The nanobody covered a patch of the bacterial UPF0102 protein A2X37_01350 made up of an arginine-rich stretch of helix, the loop that follows it, neighbouring strand residues and part of the C-terminal tail. All structures were modelled, and every effect on binding described here was predicted by computer rather than measured.

Target sequence: MTRIATGKKAEDMAAEYLQAKGMIVIERNFRAKTGEIDLIARDADEIVFVEVRARASSGYGGAAASVDASKRRKVVRAASVWLAARGWDGPCRFDVVAVQGGRLEHIPGAFEADSR

Starting nanobody: QVQLVESGGGSVQAGGSLRLSCAASGTISNIFIFGWFRQAPGKEREGVAALIPQADLEYYADSVKGRFTVSLDNAKNTVYLQMNSLKPEDTALYYCAATKKLRSSHFSARYYDYWGQGTQVTVSA

Predicted complex (target, then binder):
């Protein structure tokens, strides 16, 4: 049996986790010219844009929440395209789900401006 | 609890320039959009510029595009509106606004949660 790339498994695990938390996954792998979004979910009346990280490193610098500024910019730009295309005027947020081995860490609101 | 304080308004002749400042304080780390709005006497409030700092996205109303520039100084937590080639039609009370939510309707005033008290800009012919 041939194993599939860990990124696909991490995305599936993230989707299952969010659904178990009562969220509805409404779209996966949304692509715009300037970026992409791994998962888009609804949490009650809020749209949640989710970046899924499969951890490759187990060192000290393997913090699950860390998404570099370039990636954040691309995700926020793609989200802006999605919001305009869907006509969504309600609240939204950005979450990170980090997956390493069989463990999962969910960081709600991960794209706050004070993060480095 | 976000506080916004505008400054830099004044009187200028047509063709001149002004720079408005909006000092932000309080719980500002999760502001997604800063907006500039204006309201002339007897007219509806209208959006003129918006900035999404996290994405380096800037939006401008057609009436000011190419003449106005919005920017943010992170060190001072201050949003600027540089206004060049000013026209008498730009005369208005200018407001800084902010929201902690990403919205597609950048110029819909009802989506901004925090507002300054405004600074007057007067452009004489």
């Amino acid at each position: 049996m041939t194993r599939i790339a860990t990124g696909k498994k991490a995305e599936d695990m993230a989707a299952e986790y969010l659904q178990a938390k009562g969220m509805i996954v409404i779209e996966r792998n949304f692509r715009a010219k300037t970026g992409e979004i791994d998962l888009i979910a609804r949490d009650a009346d809020e749209i949640v844009f989710v970046e899924v990280r499969a951890r490759a490193s187990s060192g000290y610098g393997g913090a699950a929440a860390s998404v570099d500024a370039s990636k954040r910019r691309k995700v926020v730009r793609a989200a802006s395209v999605w919001l305009a295309a869907r006509g969504w005027d309600g609240p939204c947020r950005f979450d990170v789900v980090a997956v390493q081995g069989g463990r999962l860490e969910h960081i709600p609101g991960a794209f706050e401006a004070d993060s480095r | 609890q976000v506080q916004l304080v505008e400054s830099g308004g004044g009187s200028v002749q047509a063709g001149g320039s002004l720079r408005l400042s909006c000092a932000a304080s309080g719980t500002i780390s999760n502001i997604f959009i800063f907006g500039w709005f204006r309201q002339a006497p007897g007219k509806e409030r209208e959006g003129v510029a918006a900035l999404i700092p996290q994405a380096d996205l800037e939006y401008y109303a057609d009436s000011v595009k190419g003449r106005f520039t919005v920017s943010l100084d992170n060190a001072k937590n201050t949003v600027y509106l540089q206004m060049n080639s000013l026209k008498p039609e730009d005369t208005a009370l200018y407001y800084c606004a902010a929201t902690k939510k990403l919205r597609s309707s950048h110029f819909s005033a009802r989506y901004y949660d925090y507002w300054g008290q405004g600074t007057q800009v007067t452009v004489s012919a």

Residues were numbered sequentially along each chain, with no antibody numbering scheme. At the outset, the binder's CDR1 lay against the target's Phe94, Glu112 and Asp114. CDR2 faced the helix from Arg72 to Arg77, while CDR3 reached from Ala79 and Leu83 to the loop around Asp89. Each step made one or more swaps in the current lead, initially the starting nanobody, and was judged against it.

The first step was A55K in CDR2. Ala55 had rested against the target's Val76 and Arg77, with its backbone hydrogen-bonded to Arg77. Following A55K, the complex was predicted to be far less stable, and the swap was dropped. No reliable binding geometry emerged. A long, positive lysine probably fitted poorly in a close-packed spot among the helix's arginines.

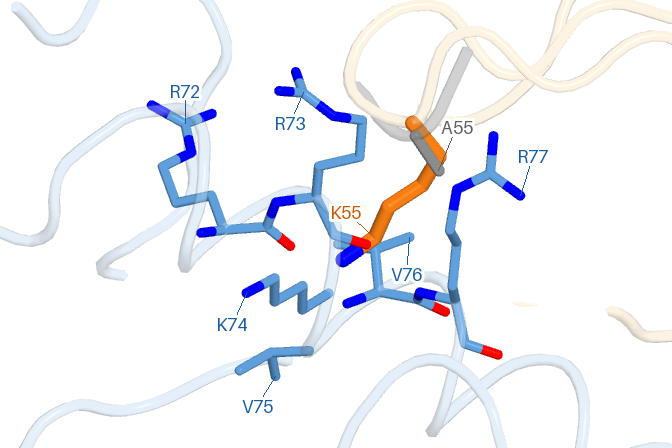
A55K laid onto the earlier design's pose near target Arg73, Val76 and Arg77, with the old side chain gray, the new one orange and target residues blue. Only one of the repeated predictions is pictured each time, with dashes for its possible hydrogen bonds; the text follows the consensus of the predictions, so the two can differ.

Y111T shortened a CDR3 tyrosine that had leaned on the target's Asp89. Introducing it was predicted to leave binding about intact, and the lead stayed unchanged. Thr111 made no lasting contact, and the binder's Arg103 lost its hydrogen bond to the Asp89 backbone. Neither interaction seemed essential in this setting.

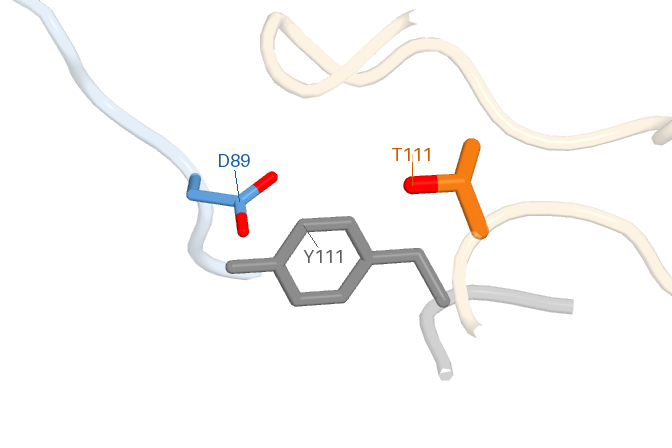
Y111T beside target Asp89.

R103S replaced that CDR3 arginine, which had bonded to the backbone of target Asp89 and lain against Gly90. Taken alone, the variant was expected to bind less tightly than the current lead and was set aside. Its placement on the target was uncertain. Since the previous step had lost the hydrogen bond at no clear cost, the missing bulk may have mattered more.

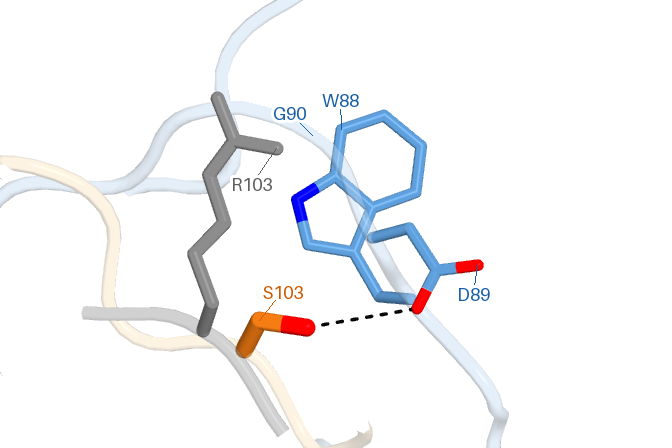
R103S beside target Trp88, Asp89 and Gly90.

Next came I52L+Q54N+D56G+S104F. In CDR2, Ile52 had grazed target Val76 and Ser80, Gln54 had hydrogen-bonded to Arg72, and Asp56 had formed a salt bridge with Arg73. In CDR3, Ser104 had touched target Leu83 and bonded to Asp89 and the Trp88 backbone. It seemed that the set left predicted affinity much lower, and it was discarded. No dependable pose remained. Losing polar contacts in both loops was a plausible cause, though no single swap could be blamed.

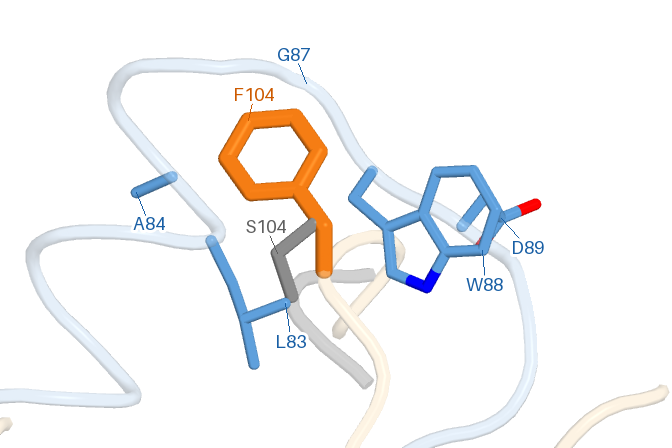
S104F near target Leu83, Ala84, Trp88 and Asp89.

Q54K changed only the glutamine that had hydrogen-bonded to target Arg72. Following the swap, the modelled complex was less stable, so Gln54 stayed. The variant had no well-defined pose. Lysine cannot accept a hydrogen bond from arginine, and the like charges probably repelled each other.

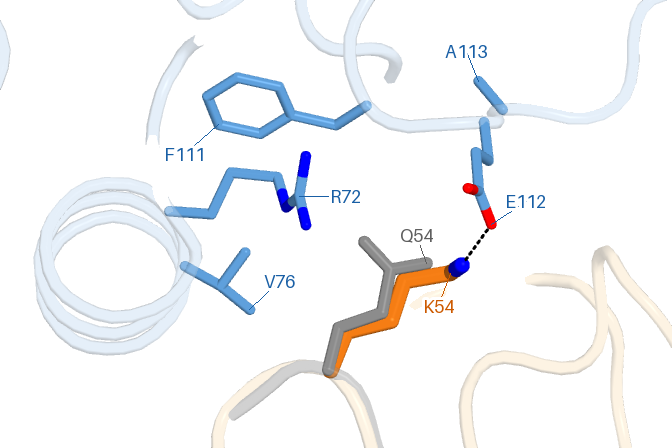
Q54K near target Arg72, Val76 and Glu112.

S105Y put an aromatic ring in CDR3 where serine had hydrogen-bonded to target Asp89. Introducing it lowered predicted binding, and it was not kept. The model could not place this variant with confidence. A rigid ring may have been unable to present its hydroxyl to the carboxylate as serine had.

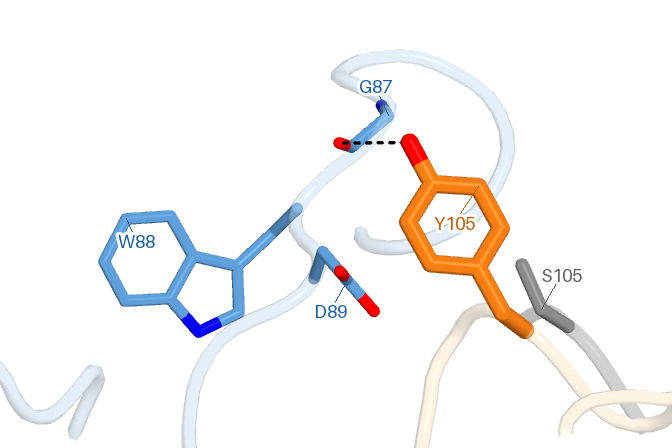
S105Y near target Gly87, Trp88 and Asp89.

S105R replaced the same serine, the partner of target Asp89, with arginine. On its own, the variant was expected to bind about as tightly as the current lead, which remained in place. Arg105 lay against Asp89 and formed a salt bridge with it. The flexible, positive side chain apparently suited the acid, but only made up for the bond it replaced.

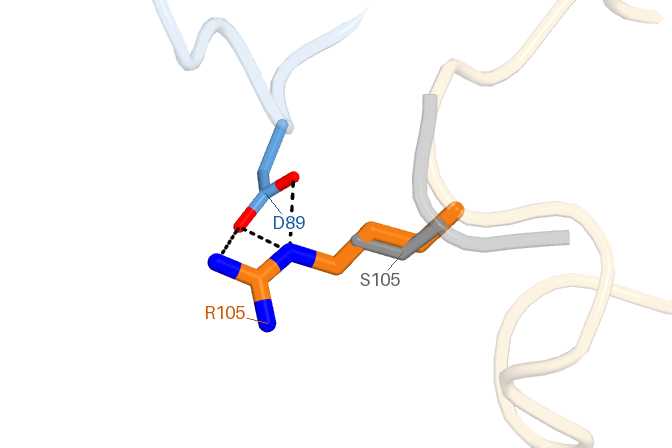
S105R beside target Asp89.

F32S+K101N paired swaps in CDR1 and CDR3. Phe32 had sat against target Phe94, while Lys101 had no consistent partner. The pair appeared to leave predicted affinity lower and was dropped. No trustworthy pose was found. Loss of the aromatic packing was an obvious suspect, but the lysine swap could also have contributed.

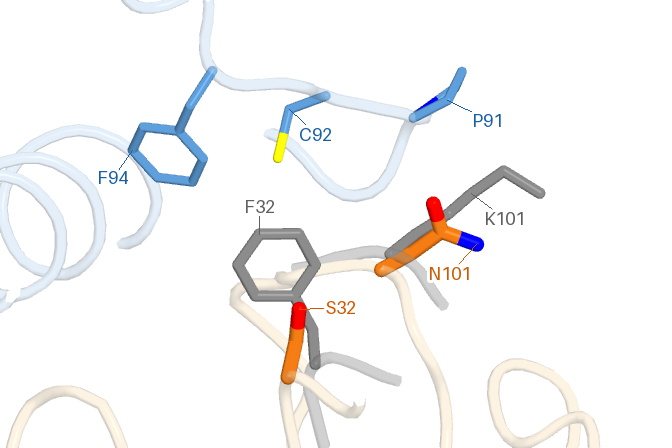
F32S+K101N near target Pro91, Cys92 and Phe94.

I52L+A55Q+D56G+Y111F followed. Ile52 had brushed target Val76 and Ser80, Ala55 had nestled against Val76 and Arg77, Asp56 had paired with Arg73, and Tyr111 had rested on Asp89. With these swaps, the complex was computed to be far less stable, and none was carried forward. The binding geometry was unresolved. As in earlier setbacks, position 55 had grown and position 56 had lost its acid, and either might have unseated CDR2.

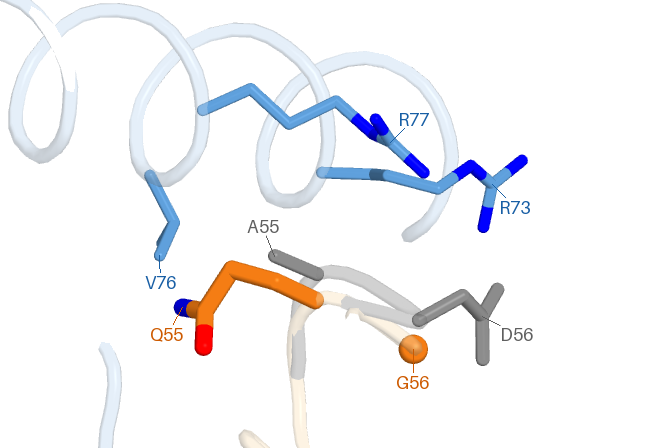
A55Q+D56G laid onto the earlier design's pose, near target Arg73, Val76 and Arg77.

S104H changed the serine that had touched target Leu83 and hydrogen-bonded to Asp89 and the Trp88 backbone. Introducing it raised predicted binding, and the variant became the current lead. His104 packed against target Leu83, Ala84 and Asp89, without the serine's hydrogen bonds. Broader coverage of the helix end probably outweighed their loss. Histidine's smaller, polar ring may have suited this spot better than phenylalanine's, though that had been tried only in combination.

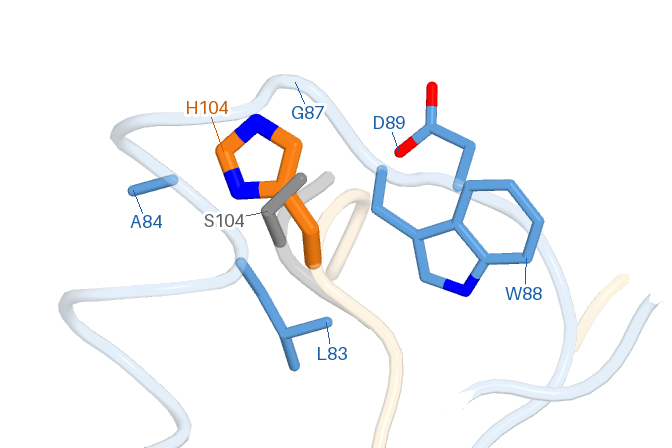
S104H near target Leu83, Ala84, Trp88 and Asp89.

S105R was then repeated on the new lead, where Ser105 had bonded to target Asp89 through both backbone and side chain. This time the variant was expected to bind more tightly than the current lead, and it was adopted. Arg105 again lay against Asp89 in a salt bridge, and His104 gained a hydrogen bond to the same residue. The neighbours seemed to cooperate, which would explain why the swap had been neutral beside serine.

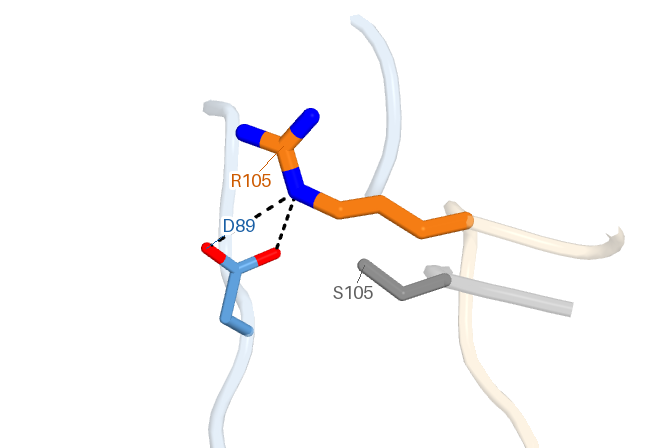
S105R beside target Asp89.

Q54V+D56E returned to CDR2. By now Gln54 had settled against target Val76 and Asp114, while Asp56 touched Arg73 and bonded through its backbone to Arg77. It seemed that the pair left predicted affinity higher, and both swaps were kept. Val54 packed on target Arg72 and Val76, and Glu56 retained the aspartate's contacts. The binder's Leu102 traded contact with target Cys92 for Val76 and Ala79. A compact nonpolar residue and a longer acid may have seated the binder better on the helix, but their shares could not be separated.

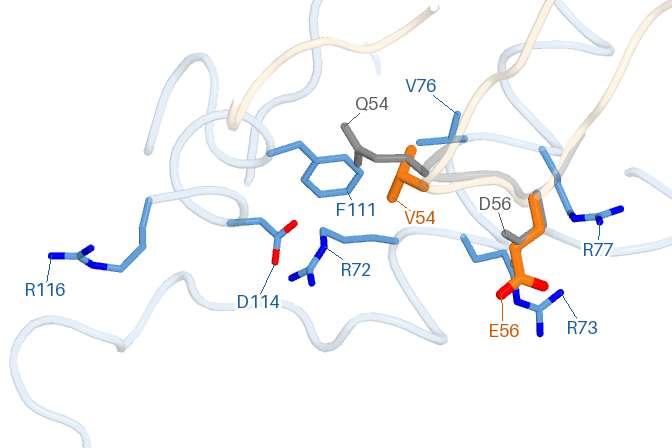
Q54V+D56E near target Arg72, Arg73, Val76 and Arg77.

T27H+T99V+R103Y+Y111F combined a CDR1 swap with three in CDR3. Neither threonine had held a target contact. Arg103 had bonded to the backbone of target Asp89 and Gly90, and Tyr111 had only skimmed Asp89. Following the swaps, the modelled complex was more stable, and this became the current lead. His27 and Val99 made no lasting contact, Tyr103 lightly touched target Asp89, Gly90 and Pro91, and the binder's Phe111 packed on Asp89. The binder's Lys101 gained a salt bridge to target Glu46 and contact with Pro91. A small rearrangement of CDR3 may have been responsible, with tyrosine preserving the bulk that serine had lacked at 103.

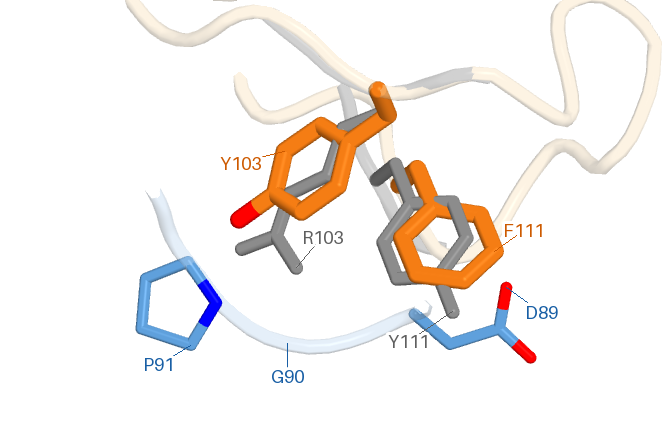
R103Y+Y111F near target Asp89, Gly90 and Pro91.

S29R+V54W+L102P+F111Y touched every CDR. Ser29 had skimmed the target's tail, Val54 had packed on Arg72 and Val76, and the binder's Phe111 had rested on Asp89. Leu102 had sat among target Val76, Ala79, Leu83 and Phe94. Introducing the set sharply lowered predicted binding, and it was rejected. No credible pose survived. Proline could have distorted CDR3 and underfilled the hydrophobic patch, and tryptophan could have crowded the helix, but neither was tested alone.

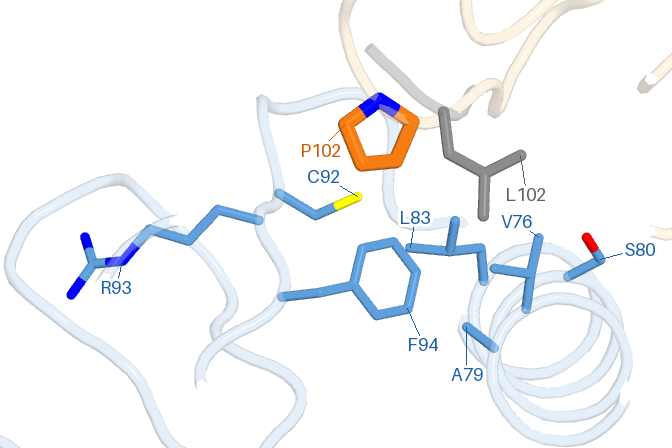
L102P laid onto the earlier design's pose, among target Val76, Ala79, Leu83 and Phe94.

D113A removed a CDR3 acid that had no regular contact with the target. Taken alone, the variant was expected to bind about as tightly as the current lead and was not adopted. Ala113 also stayed clear of the target. The binder's Arg110 picked up a salt bridge to target Asp89, which perhaps added little because that acid was already well partnered.

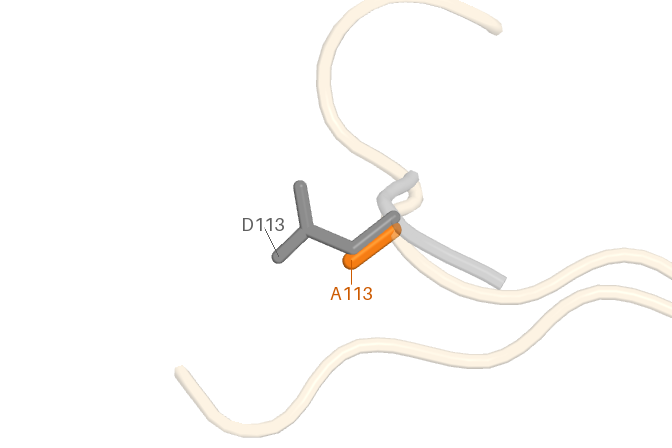
D113A, with no target residue close enough to be drawn.

I28V+N30S+E56D+H104A shortened each residue it changed. In CDR1, Ile28 had grazed target Arg116 and Asn30 had rested on Glu112. Glu56 had by now formed a salt bridge with target Arg73, and His104 had covered Leu83 and Ala84 while bonding to Asp89. The set appeared to leave predicted affinity far lower and was discarded. Val28 and Ser30 lost touch with the target, Asp56 kept only its backbone bond to Arg77, and Ala104 reached only Leu83. Tyr103 settled onto target Gly90 and Pro91, but Lys101 slipped off Pro91 and Leu102 off Val76 and Ala79. The shorter side chains together seemed to loosen the whole interface.

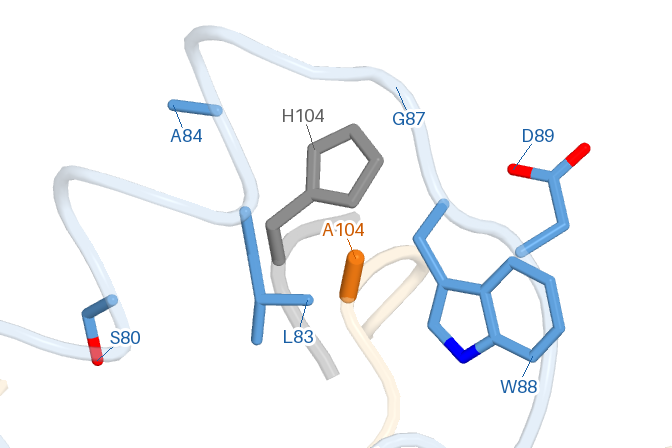
H104A near target Leu83, Ala84 and Asp89.

I31D+V54D placed acids in CDR1 and CDR2. Ile31 had made no persistent target contact, while Val54 had lain against target Arg72 and Val76. Following the pair, the complex was predicted to be far less stable, and the lead was retained. The pose became unreliable. Despite the nearby arginine, a charge against target Val76 may have been costly, or replacing Ile31 may have disturbed CDR1 itself.

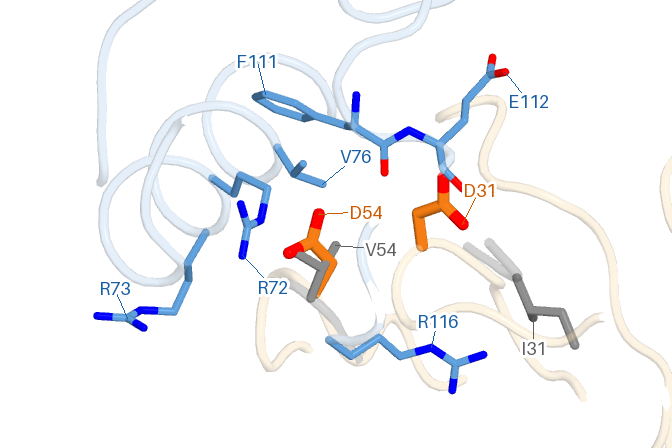
I31D+V54D laid onto the earlier design's pose, near target Arg72, Val76 and Glu112.

I52L was tried by itself, at the isoleucine that had brushed target Val76 and Ser80. Introducing it left predicted binding essentially intact, and Ile52 stayed. Leu52 grazed only Ser80, and the binder's Phe32 lost contact with Val76. This tolerance suggested that other swaps had driven the earlier losses involving I52L, although the background had since changed.

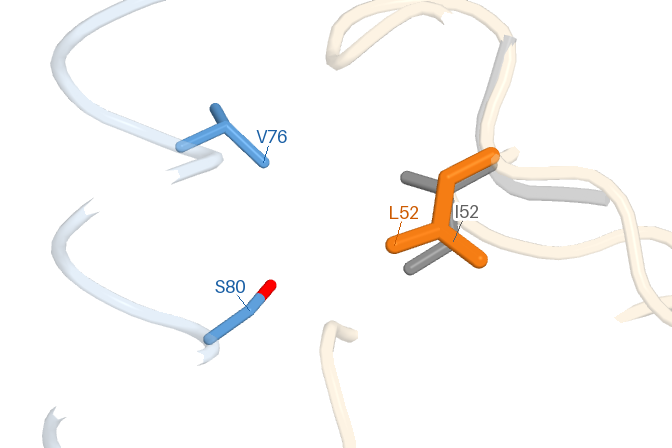
I52L near target Val76 and Ser80.

The best design overall carried T27H+Q54V+D56E+T99V+R103Y+S104H+S105R+Y111F. It was predicted to bind far better than the starting nanobody, with a confidently modelled interface.

Final nanobody: QVQLVESGGGSVQAGGSLRLSCAASGHISNIFIFGWFRQAPGKEREGVAALIPVAELEYYADSVKGRFTVSLDNAKNTVYLQMNSLKPEDTALYYCAAVKKLYHRHFSARFYDYWGQGTQVTVSA

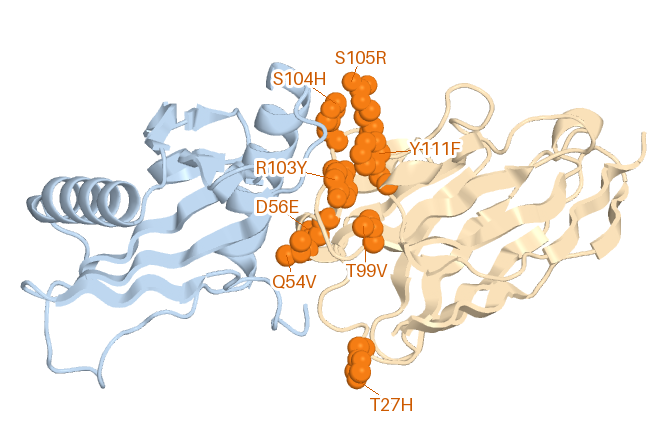
The whole final complex, with the target pale blue, the binder pale orange and side chains that differ from the start shown as orange spheres.

For this target, the predictions favored nonpolar packing flanked by matched charges. The binder's Leu102 and Phe32 covered the patch around target Val76 and Phe94. Against the helix, the preferred CDR2 had compact valine at 54, small alanine at 55, glutamate at 56 reaching Arg73, and Leu57 resting on Arg77. Target Asp89 was best met by histidine at 104, which also covered Leu83 and Ala84, together with arginine at 105. Binder Lys101 against target Glu46 and Asn30 against Glu112 completed the rim, and position 103 seemed to need a sizeable side chain.

The predictions argued against lysine at 54 or 55 near the helix's arginines, serine at 103 and tyrosine at 105. With less certainty, since the swaps came in groups, they also disfavored a bulky or acidic residue at 54, glycine at 56, proline at 102, and trimming Phe32 or His104.